Student: A lone histidine sits in a loop between helices of my target, a Vta1/callose synthase N-terminal domain-containing protein from sordariomyceta. I have a nanobody aimed at that loop and the helices beside it.

Target: MASQIPPKLKTADLTRFIIKAAQLEKAKPVISYWCEYWIVNQILSKGLHTGDAETLQYTTTLMEKLERV

Starting nanobody: EVQLVESGGGLVQAGGSLRLSCAASGFTVDNRSTTWYRQAPGKEREWVAAIDDAGYLHYADSVKGRFTISRDNSKNTVYLQMNSLKPEDTAVYYCNVIAEIAPGVYELYWGQGTQVTVSS

This is the structural model for those sequences.
């Protein structure tokens, strides 16, 4: 679940995508996976993790989750 | 072949020091986010320290002032200097690196871990 979304990601308008991916996880896991992959790409390509330990930790956790799928 | 190898762990008495290394092969650590984690038996993995791709340094509150993370691009290695070690620091220490393997394609690489044991 997206119980704790870093403020940096809320400001970057990623909250709605994070929540939607979580909502789809059980019913549409393939769609959820690609949505989360896109979220990781948005974070890293835009440098939202740079200088922000909370966002870096969030991104690492999400990447680790995606490796297991 | 991509590989991360941690080294420098060992047995040390409380108050002692160790320097851990996270050495990369098959990709560079320059401009990459490298993070150290640790996991003690029966506990969840704990985030310890990171040097991000812009070079900012981040530390968990439990290690601030005792641990220092640094990067040596000429040796393709990230270091974790651990001073004033406590028995509570006993754990297997892992590093990971976020790598961009192609434009817009990111991978997370993990090492196998190195044991740190701090005796009282």

Tutor: That histidine is His49. Numbering runs sequentially along each chain, without an antibody scheme. Every structure and outcome here is computed by a prediction model, with nothing measured in a lab. Changes are always in the binder, and the residues they touch are the target's. Each candidate is compared with the working design, the best so far.

Student: The first candidate has Y56H, G104P, Y106N and E107S. In CDR2, Tyr56 rests on Thr50 and Gly51. In CDR3, Gly104's backbone hydrogen-bonds to Asn41, Tyr106 lies against Asn41 and Leu44, and Glu107 sits near the like-charged Glu67. Does it qualify as an improvement?

Tutor: It doesn't; predicted binding goes down. His56, Pro104 and Asn106 each make a hydrogen bond, to Gly51, Tyr37 and Asn41 respectively, and Ser107 removes the charge. Losing two broad tyrosine rings may outweigh all that.

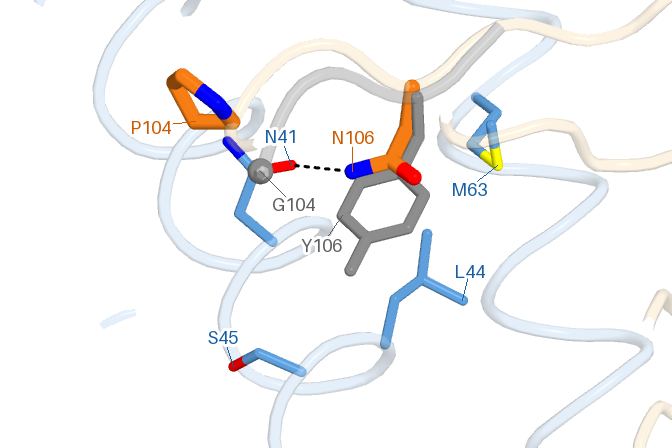
Y106N and G104P near the target's Asn41 and Leu44, with old side chains gray, new ones orange and target residues blue. Here and below, any dashes link polar atoms that lie close in one sampled model; a bond that most other predictions lack is treated as absent in the text.

Student: Do D53L, I98S, V105F and E107M improve or spoil binding? Asp53 hydrogen-bonds to His49 and Thr50, Ile98 contacts Leu44 and Met63, Val105 grazes Tyr37, and Glu107 is near Glu67.

Tutor: They are predicted to spoil it badly, leaving no reliable pose. Leucine cannot make Asp53's side-chain hydrogen bonds, and serine offers little to a greasy patch, so two anchors may fail together.

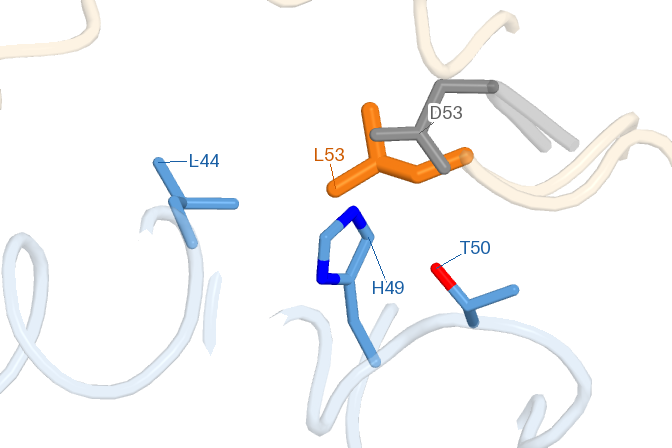
D53L, laid onto the earlier pose, near the target's His49 and Thr50.

Student: Classify Y106R with L108A: enhancing, neutral or detrimental? Tyr106 covers Asn41 and Leu44, while Leu108 lies across Thr60, Met63 and Glu64.

Tutor: Strongly detrimental in the prediction, with no trustworthy placement. Trading a ring for a charge and trimming the leucine probably strips away much of CDR3's hydrophobic contact.

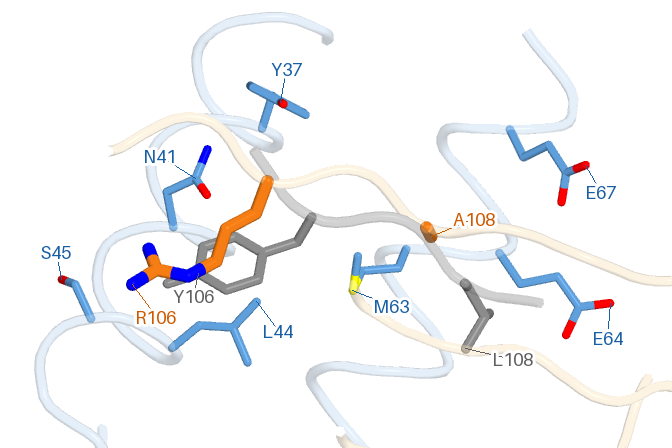
Y106R and L108A near the target's Asn41, Leu44, Met63 and Glu64.

Student: Characterise Y56F, I98H and G104D. Tyr56 sits on Thr50 and Gly51, Ile98 on Leu44 and Met63, and Gly104's backbone bonds to Asn41.

Tutor: Very unfavourable: modelled binding suffers greatly. Phe56 and Asp104 keep those contacts, but His98 leaves Leu44, lying against Thr59, Thr60 and Met63 and hydrogen-bonding to Thr60. I suspect a polar ring suits that spot poorly.

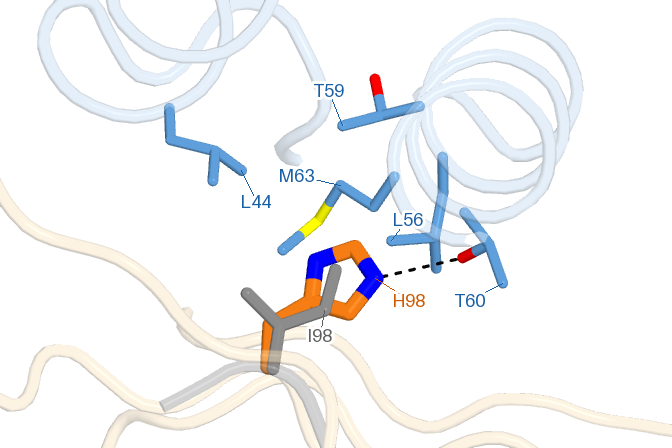
I98H among the target's Leu44, Thr59, Thr60 and Met63.

Student: Is the version with D53N and Y106W a better binder? Asp53 bonds to His49 and Thr50, and Tyr106 rests against Asn41 and Leu44.

Tutor: Yes, it's predicted to be better, and it becomes the working design. Asn53 keeps both hydrogen bonds without a charge. Trp106 retains the packing and adds a hydrogen bond to Asn41, while Gly104's backbone switches to the target's Tyr37. The larger ring plausibly helps, though either change could be responsible.

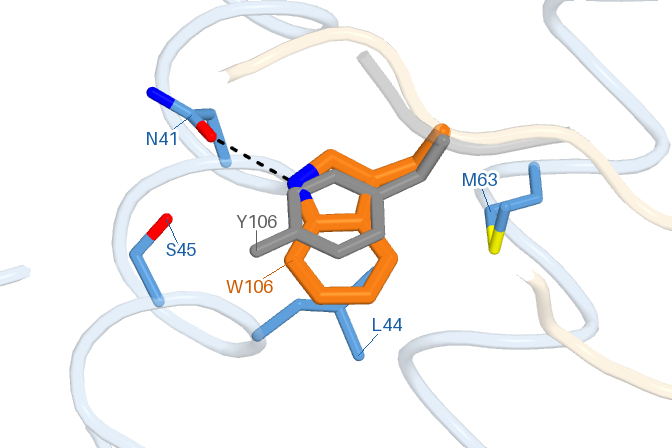
Y106W beside the target's Asn41 and Leu44.

Student: Does a candidate with T35K, D52Y, H58Q and I98V qualify as a gain? Thr35 in CDR1 brushes Leu56, and the binder's Asp52 bonds to Gly51's backbone. His58 contacts the target's Gly51, Asp52 and Ala53, and Ile98 meets Leu44 and Met63.

Tutor: It doesn't; expected binding drops sharply, and the pose becomes uncertain. Tyrosine may be too bulky against the loop, and lysine brings charge near a leucine, but no single cause can be picked out.

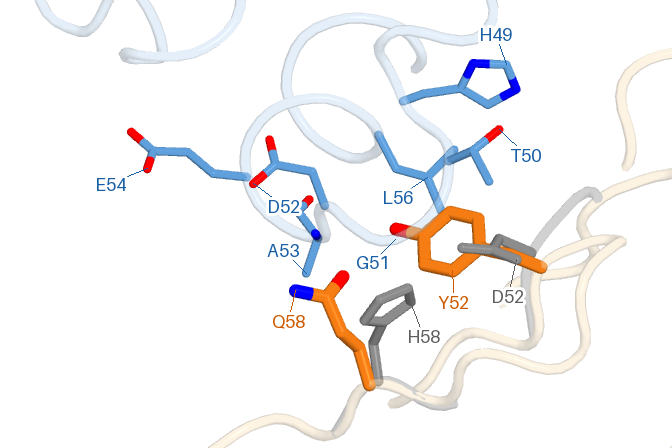
D52Y and H58Q, laid onto the earlier pose, by the target's Gly51, Asp52 and Ala53.

Student: Do S33A, D52N and Y56Q help or harm? Ser33 touches Leu56, the binder's Asp52 bonds to Gly51, and Tyr56 covers Thr50 and Gly51.

Tutor: They harm predicted binding severely, and no dependable complex emerges. The changes look mild, but a backbone NH may prefer aspartate to asparagine, and glutamine lacks a flat ring to lay on the loop.

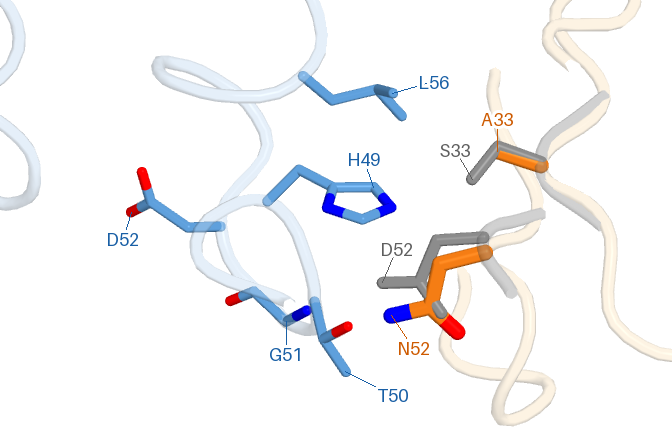
D52N and S33A, laid onto the earlier pose, near the target's Gly51 and Leu56.

Student: How would you classify N53D, Y56F, G104D and V105D? Asn53 bonds to His49 and Thr50, Tyr56 covers Thr50 and Gly51, Gly104's backbone bonds to Tyr37, and Val105 skims that same residue.

Tutor: Neutral, as modelled, so the working design stays. Asp53 holds only Thr50, Phe56 packs as tyrosine does, Asp104 touches Asn41, and Asp105 hardly engages. Trp106 exchanges Asn41 for Tyr37 and Val40. Since Y56F and G104D are tolerated here, I98H looks the likelier culprit in their earlier combination, although the background differs.

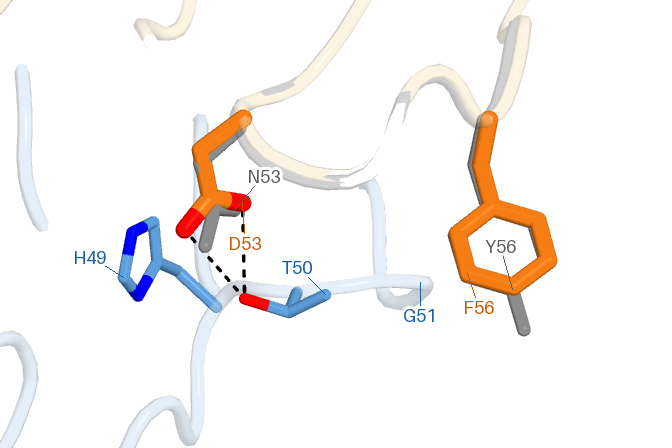
N53D and Y56F against the target's His49, Thr50 and Gly51.

Student: What is the effect of H58L, G104T and E107L? His58 lies on the target's Gly51, Asp52 and Ala53, Gly104's backbone bonds to Tyr37, and Glu107 neighbours Glu67.

Tutor: Favourable: computed binding improves, and all three carry forward. Leu58 packs against Gly51 and Ala53, Thr104 keeps the backbone bond and also touches Asn41, and Leu107 only skirts Met63 and Glu67. A nonpolar fit at 58 and relief of charge repulsion at 107 are both plausible reasons.

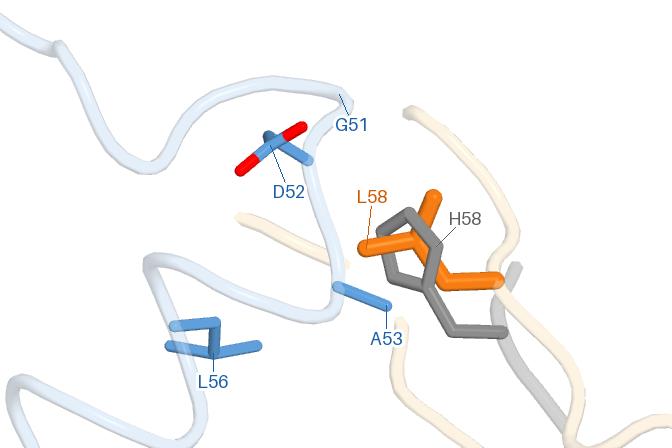
H58L beside the target's Gly51, Asp52 and Ala53.

Student: Do T35Y, A50T, Y56H and L58Y make a better binder? Thr35 and Ala50 just reach Leu56, Tyr56 sits on Thr50 and Gly51, and Leu58 on Gly51 and Ala53.

Tutor: No, a far poorer one by prediction. Tyr35 bonds to His49 and Tyr58 takes over Thr50 and Gly51, but binder positions 50 and 56 have no stable contact. The binder's Asp52 and Asn53 lose their bonds to Gly51 and His49. The added bulk seems to push CDR2 out of register.

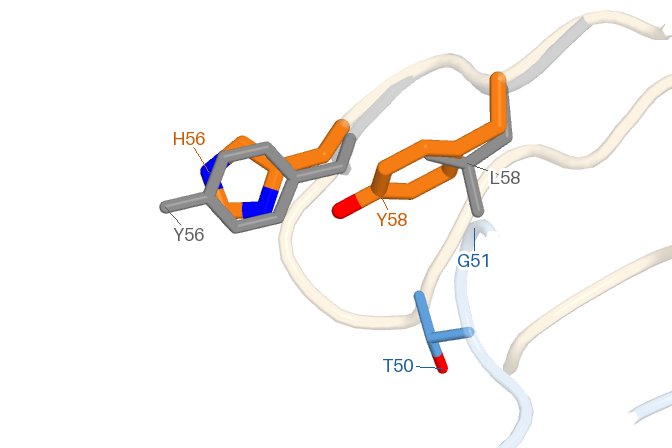
L58Y and Y56H, with the old binder laid onto the new pose, by the target's Thr50 and Gly51.

Student: Would S33L, T35W, Y56N and W106L count as progress? Ser33 and Thr35 graze Leu56, Ser33 also His49. Tyr56 covers Thr50 and Gly51, and Trp106 bonds to Asn41 and packs against Leu44.

Tutor: They wouldn't; predicted binding falls steeply. Leu33 meets Leu56, Trp35 reaches Thr60 and Glu64, and Leu106 spans Tyr37 to Leu44, but Asn56 keeps only Gly51. The binder's Arg45 also nears the target's positive Arg68, and Thr104 loses its contacts. A large residue at 35 may again shift the whole binder.

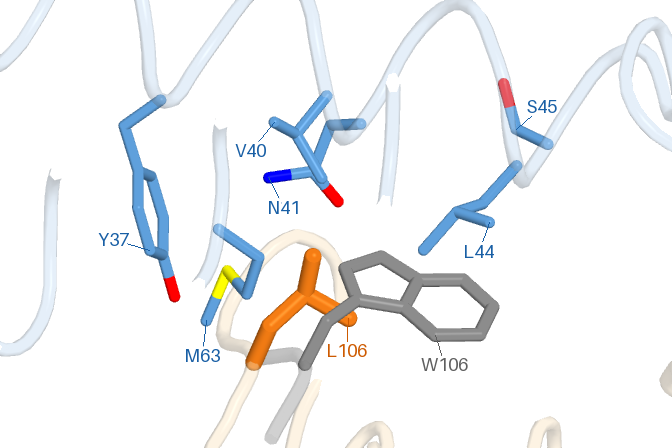
W106L among the target's Tyr37, Val40, Asn41 and Leu44.

Student: Do N96S, I98S and W106I tend to improve binding or spoil it? Asn96 brushes Thr60, Ile98 contacts Leu44 and Met63, and Trp106 holds Asn41 and Leu44.

Tutor: They spoil it greatly in the model, which finds no convincing pose. Two side chains that cover Leu44 shrink at once, probably undoing the hydrophobic centre of the interface.

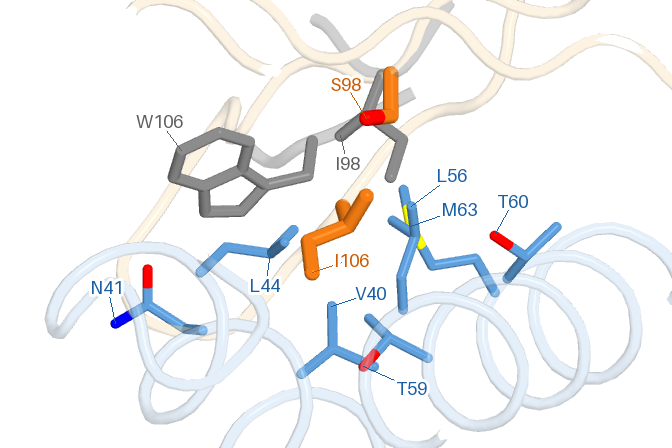
W106I and I98S, laid onto the earlier pose, around the target's Leu44 and Met63.

Student: Classify S33D, L58H, W106Y and L108Q. Ser33 skims His49 and Leu56, Leu58 meets Gly51 and Ala53, and Trp106 holds Asn41 and Leu44. Leu108 spans Thr60, Met63 and Glu64, with a backbone bond to Glu67.

Tutor: Heavily detrimental to predicted affinity. His58 and Tyr106 resume their starting contacts, and Asp33 bonds to His49 as Asn53 lets go. Gln108 adds a bond to Glu67 but gives up Thr60 and Glu64. New hydrogen bonds apparently don't repay the lost packing.

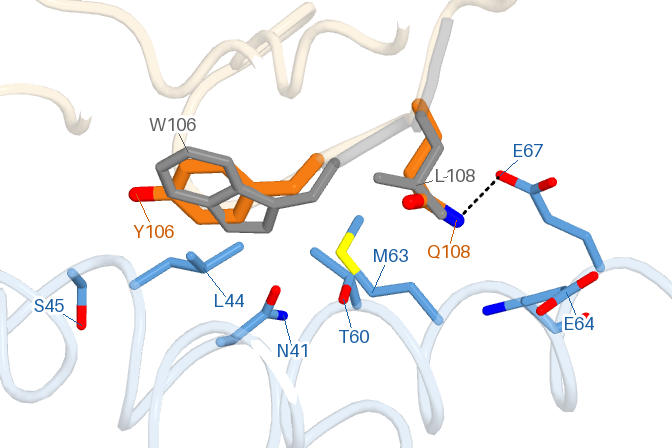
L108Q and W106Y near the target's Asn41, Leu44, Met63 and Glu67.

Student: Characterise V29F, T34S, T104G and L107S. Val29 and Thr34 in CDR1 have no lasting target contact. Thr104 touches Asn41 and bonds to Tyr37 through its backbone, and Leu107 grazes Met63 and Glu67.

Tutor: Favourable: expected binding improves, making this the working design. Phe29 and Ser34 stay off the target, Ser107 scarcely reaches Met63, and Gly104's backbone bonds to Asn41. Trp106 moves its hydrogen bond to Ser45, the binder's Trp110 gains one to Glu64, and Ala54 settles on Thr50 as Asn53 releases it. The changed residues' contacts don't explain the gain; the loops may simply sit better.

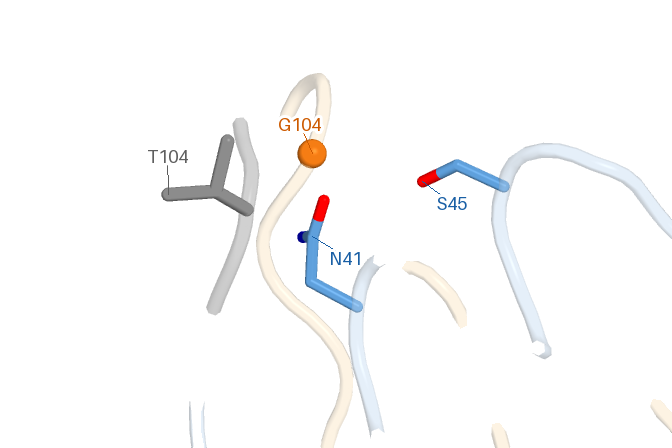
T104G near the target's Asn41 and Ser45.

Student: Is the binder better with A54S and S107Y? Ala54 rests on Thr50, and Ser107 just reaches Met63.

Tutor: No, it's predicted to be poorer. Ser54 makes only glancing contact with Thr50, and Tyr107 with Met63 and Glu67. A small nonpolar contact seems to be lost, with little in return.

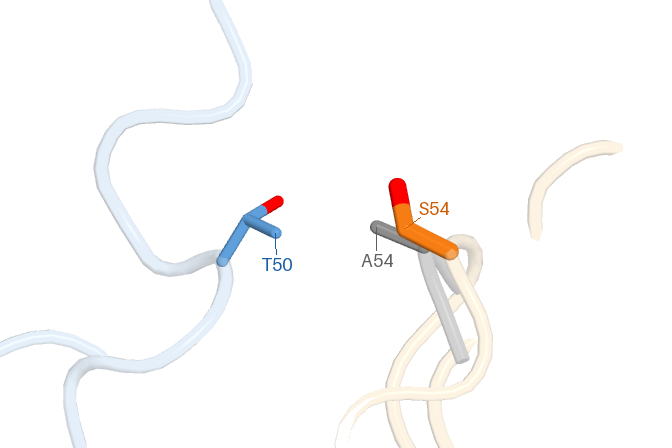
A54S beside the target's Thr50.

Student: Do N53Q and L108H qualify as an improvement? Asn53 bonds to His49, and Leu108 covers Thr60, Met63 and Glu64.

Tutor: They don't; modelled binding goes far down. Gln53 keeps His49, while His108 bonds to Glu67 but leaves Thr60. Ala54 loses Thr50, and Gly104 loses Asn41. As with glutamine, a polar residue at 108 may be a poor substitute for leucine, though the longer side chain at 53 could contribute.

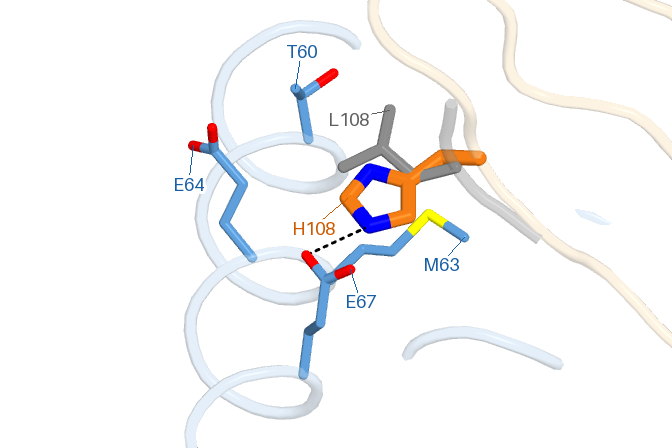
L108H by the target's Thr60, Met63, Glu64 and Glu67.

Student: Do D52Y, N53Y and A54G improve or spoil things? The binder's Asp52 touches Thr50 and bonds to Gly51, Asn53 bonds to His49, and Ala54 rests on Thr50.

Tutor: They are predicted to spoil binding drastically, with no credible pose. Two large rings probably crowd a loop that short polar side chains fit closely.

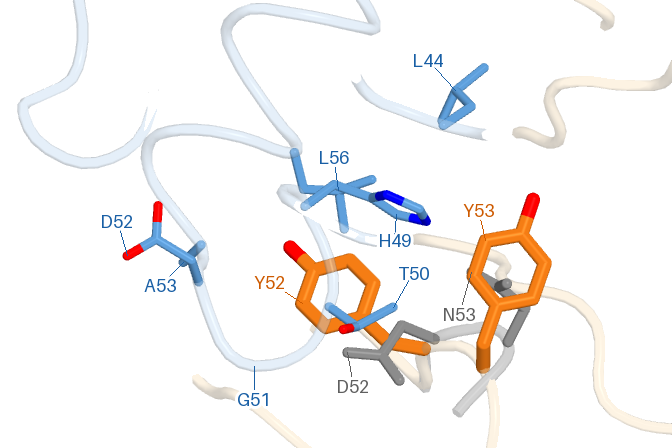
D52Y and N53Y, laid onto the earlier pose, near the target's His49, Thr50 and Gly51.

Student: Which design is best overall, and what does this target want?

Tutor: The working design, carrying V29F, T34S, D53N, H58L, Y106W and E107S. It is predicted to bind far better than the start, with a confidently modelled interface.

Final nanobody: EVQLVESGGGLVQAGGSLRLSCAASGFTFDNRSSTWYRQAPGKEREWVAAIDNAGYLLYADSVKGRFTISRDNSKNTVYLQMNSLKPEDTAVYYCNVIAEIAPGVWSLYWGQGTQVTVSS

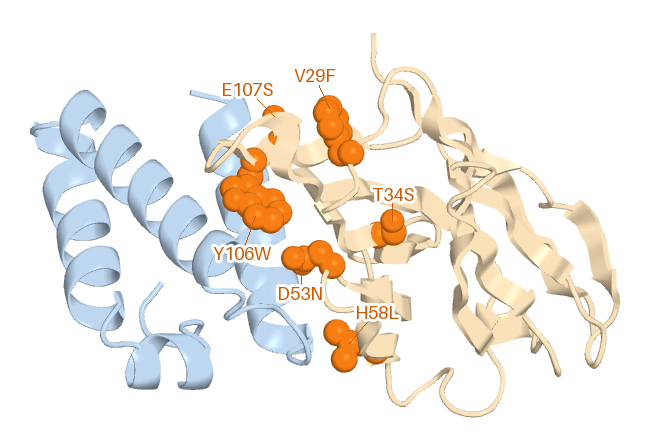
The final complex, with the target pale blue, the binder pale orange and side chains that differ from the start as orange spheres.

Tutor: On the helices, the predictions favor hydrophobic cover from CDR3: Ile98 on Leu44 and Met63, Trp106 on Leu44 with a hydrogen bond to Ser45, and Leu108 across Thr60, Met63 and Glu64. The binder's framework supports this, with Tyr37 on Thr60, Trp47 on Ala53 and Gln57, and Arg45 and Trp110 holding Glu64 by a salt bridge and a hydrogen bond.

At the His49 loop, they favor short polar side chains, the binder's Asp52 and Asn53, for hydrogen bonds. Around these go alanine at 54, a tyrosine or phenylalanine ring at 56 and leucine at 58. Position 104 tolerates several residues, and a small uncharged one suits 107.

They argue against bulk at binder positions 35, 52 and 53, against shrinking Trp106, and against smaller or polar residues at 98 and 108, even ones that add a hydrogen bond. Every candidate combines changes, so these preferences are inferred from patterns rather than from isolated effects.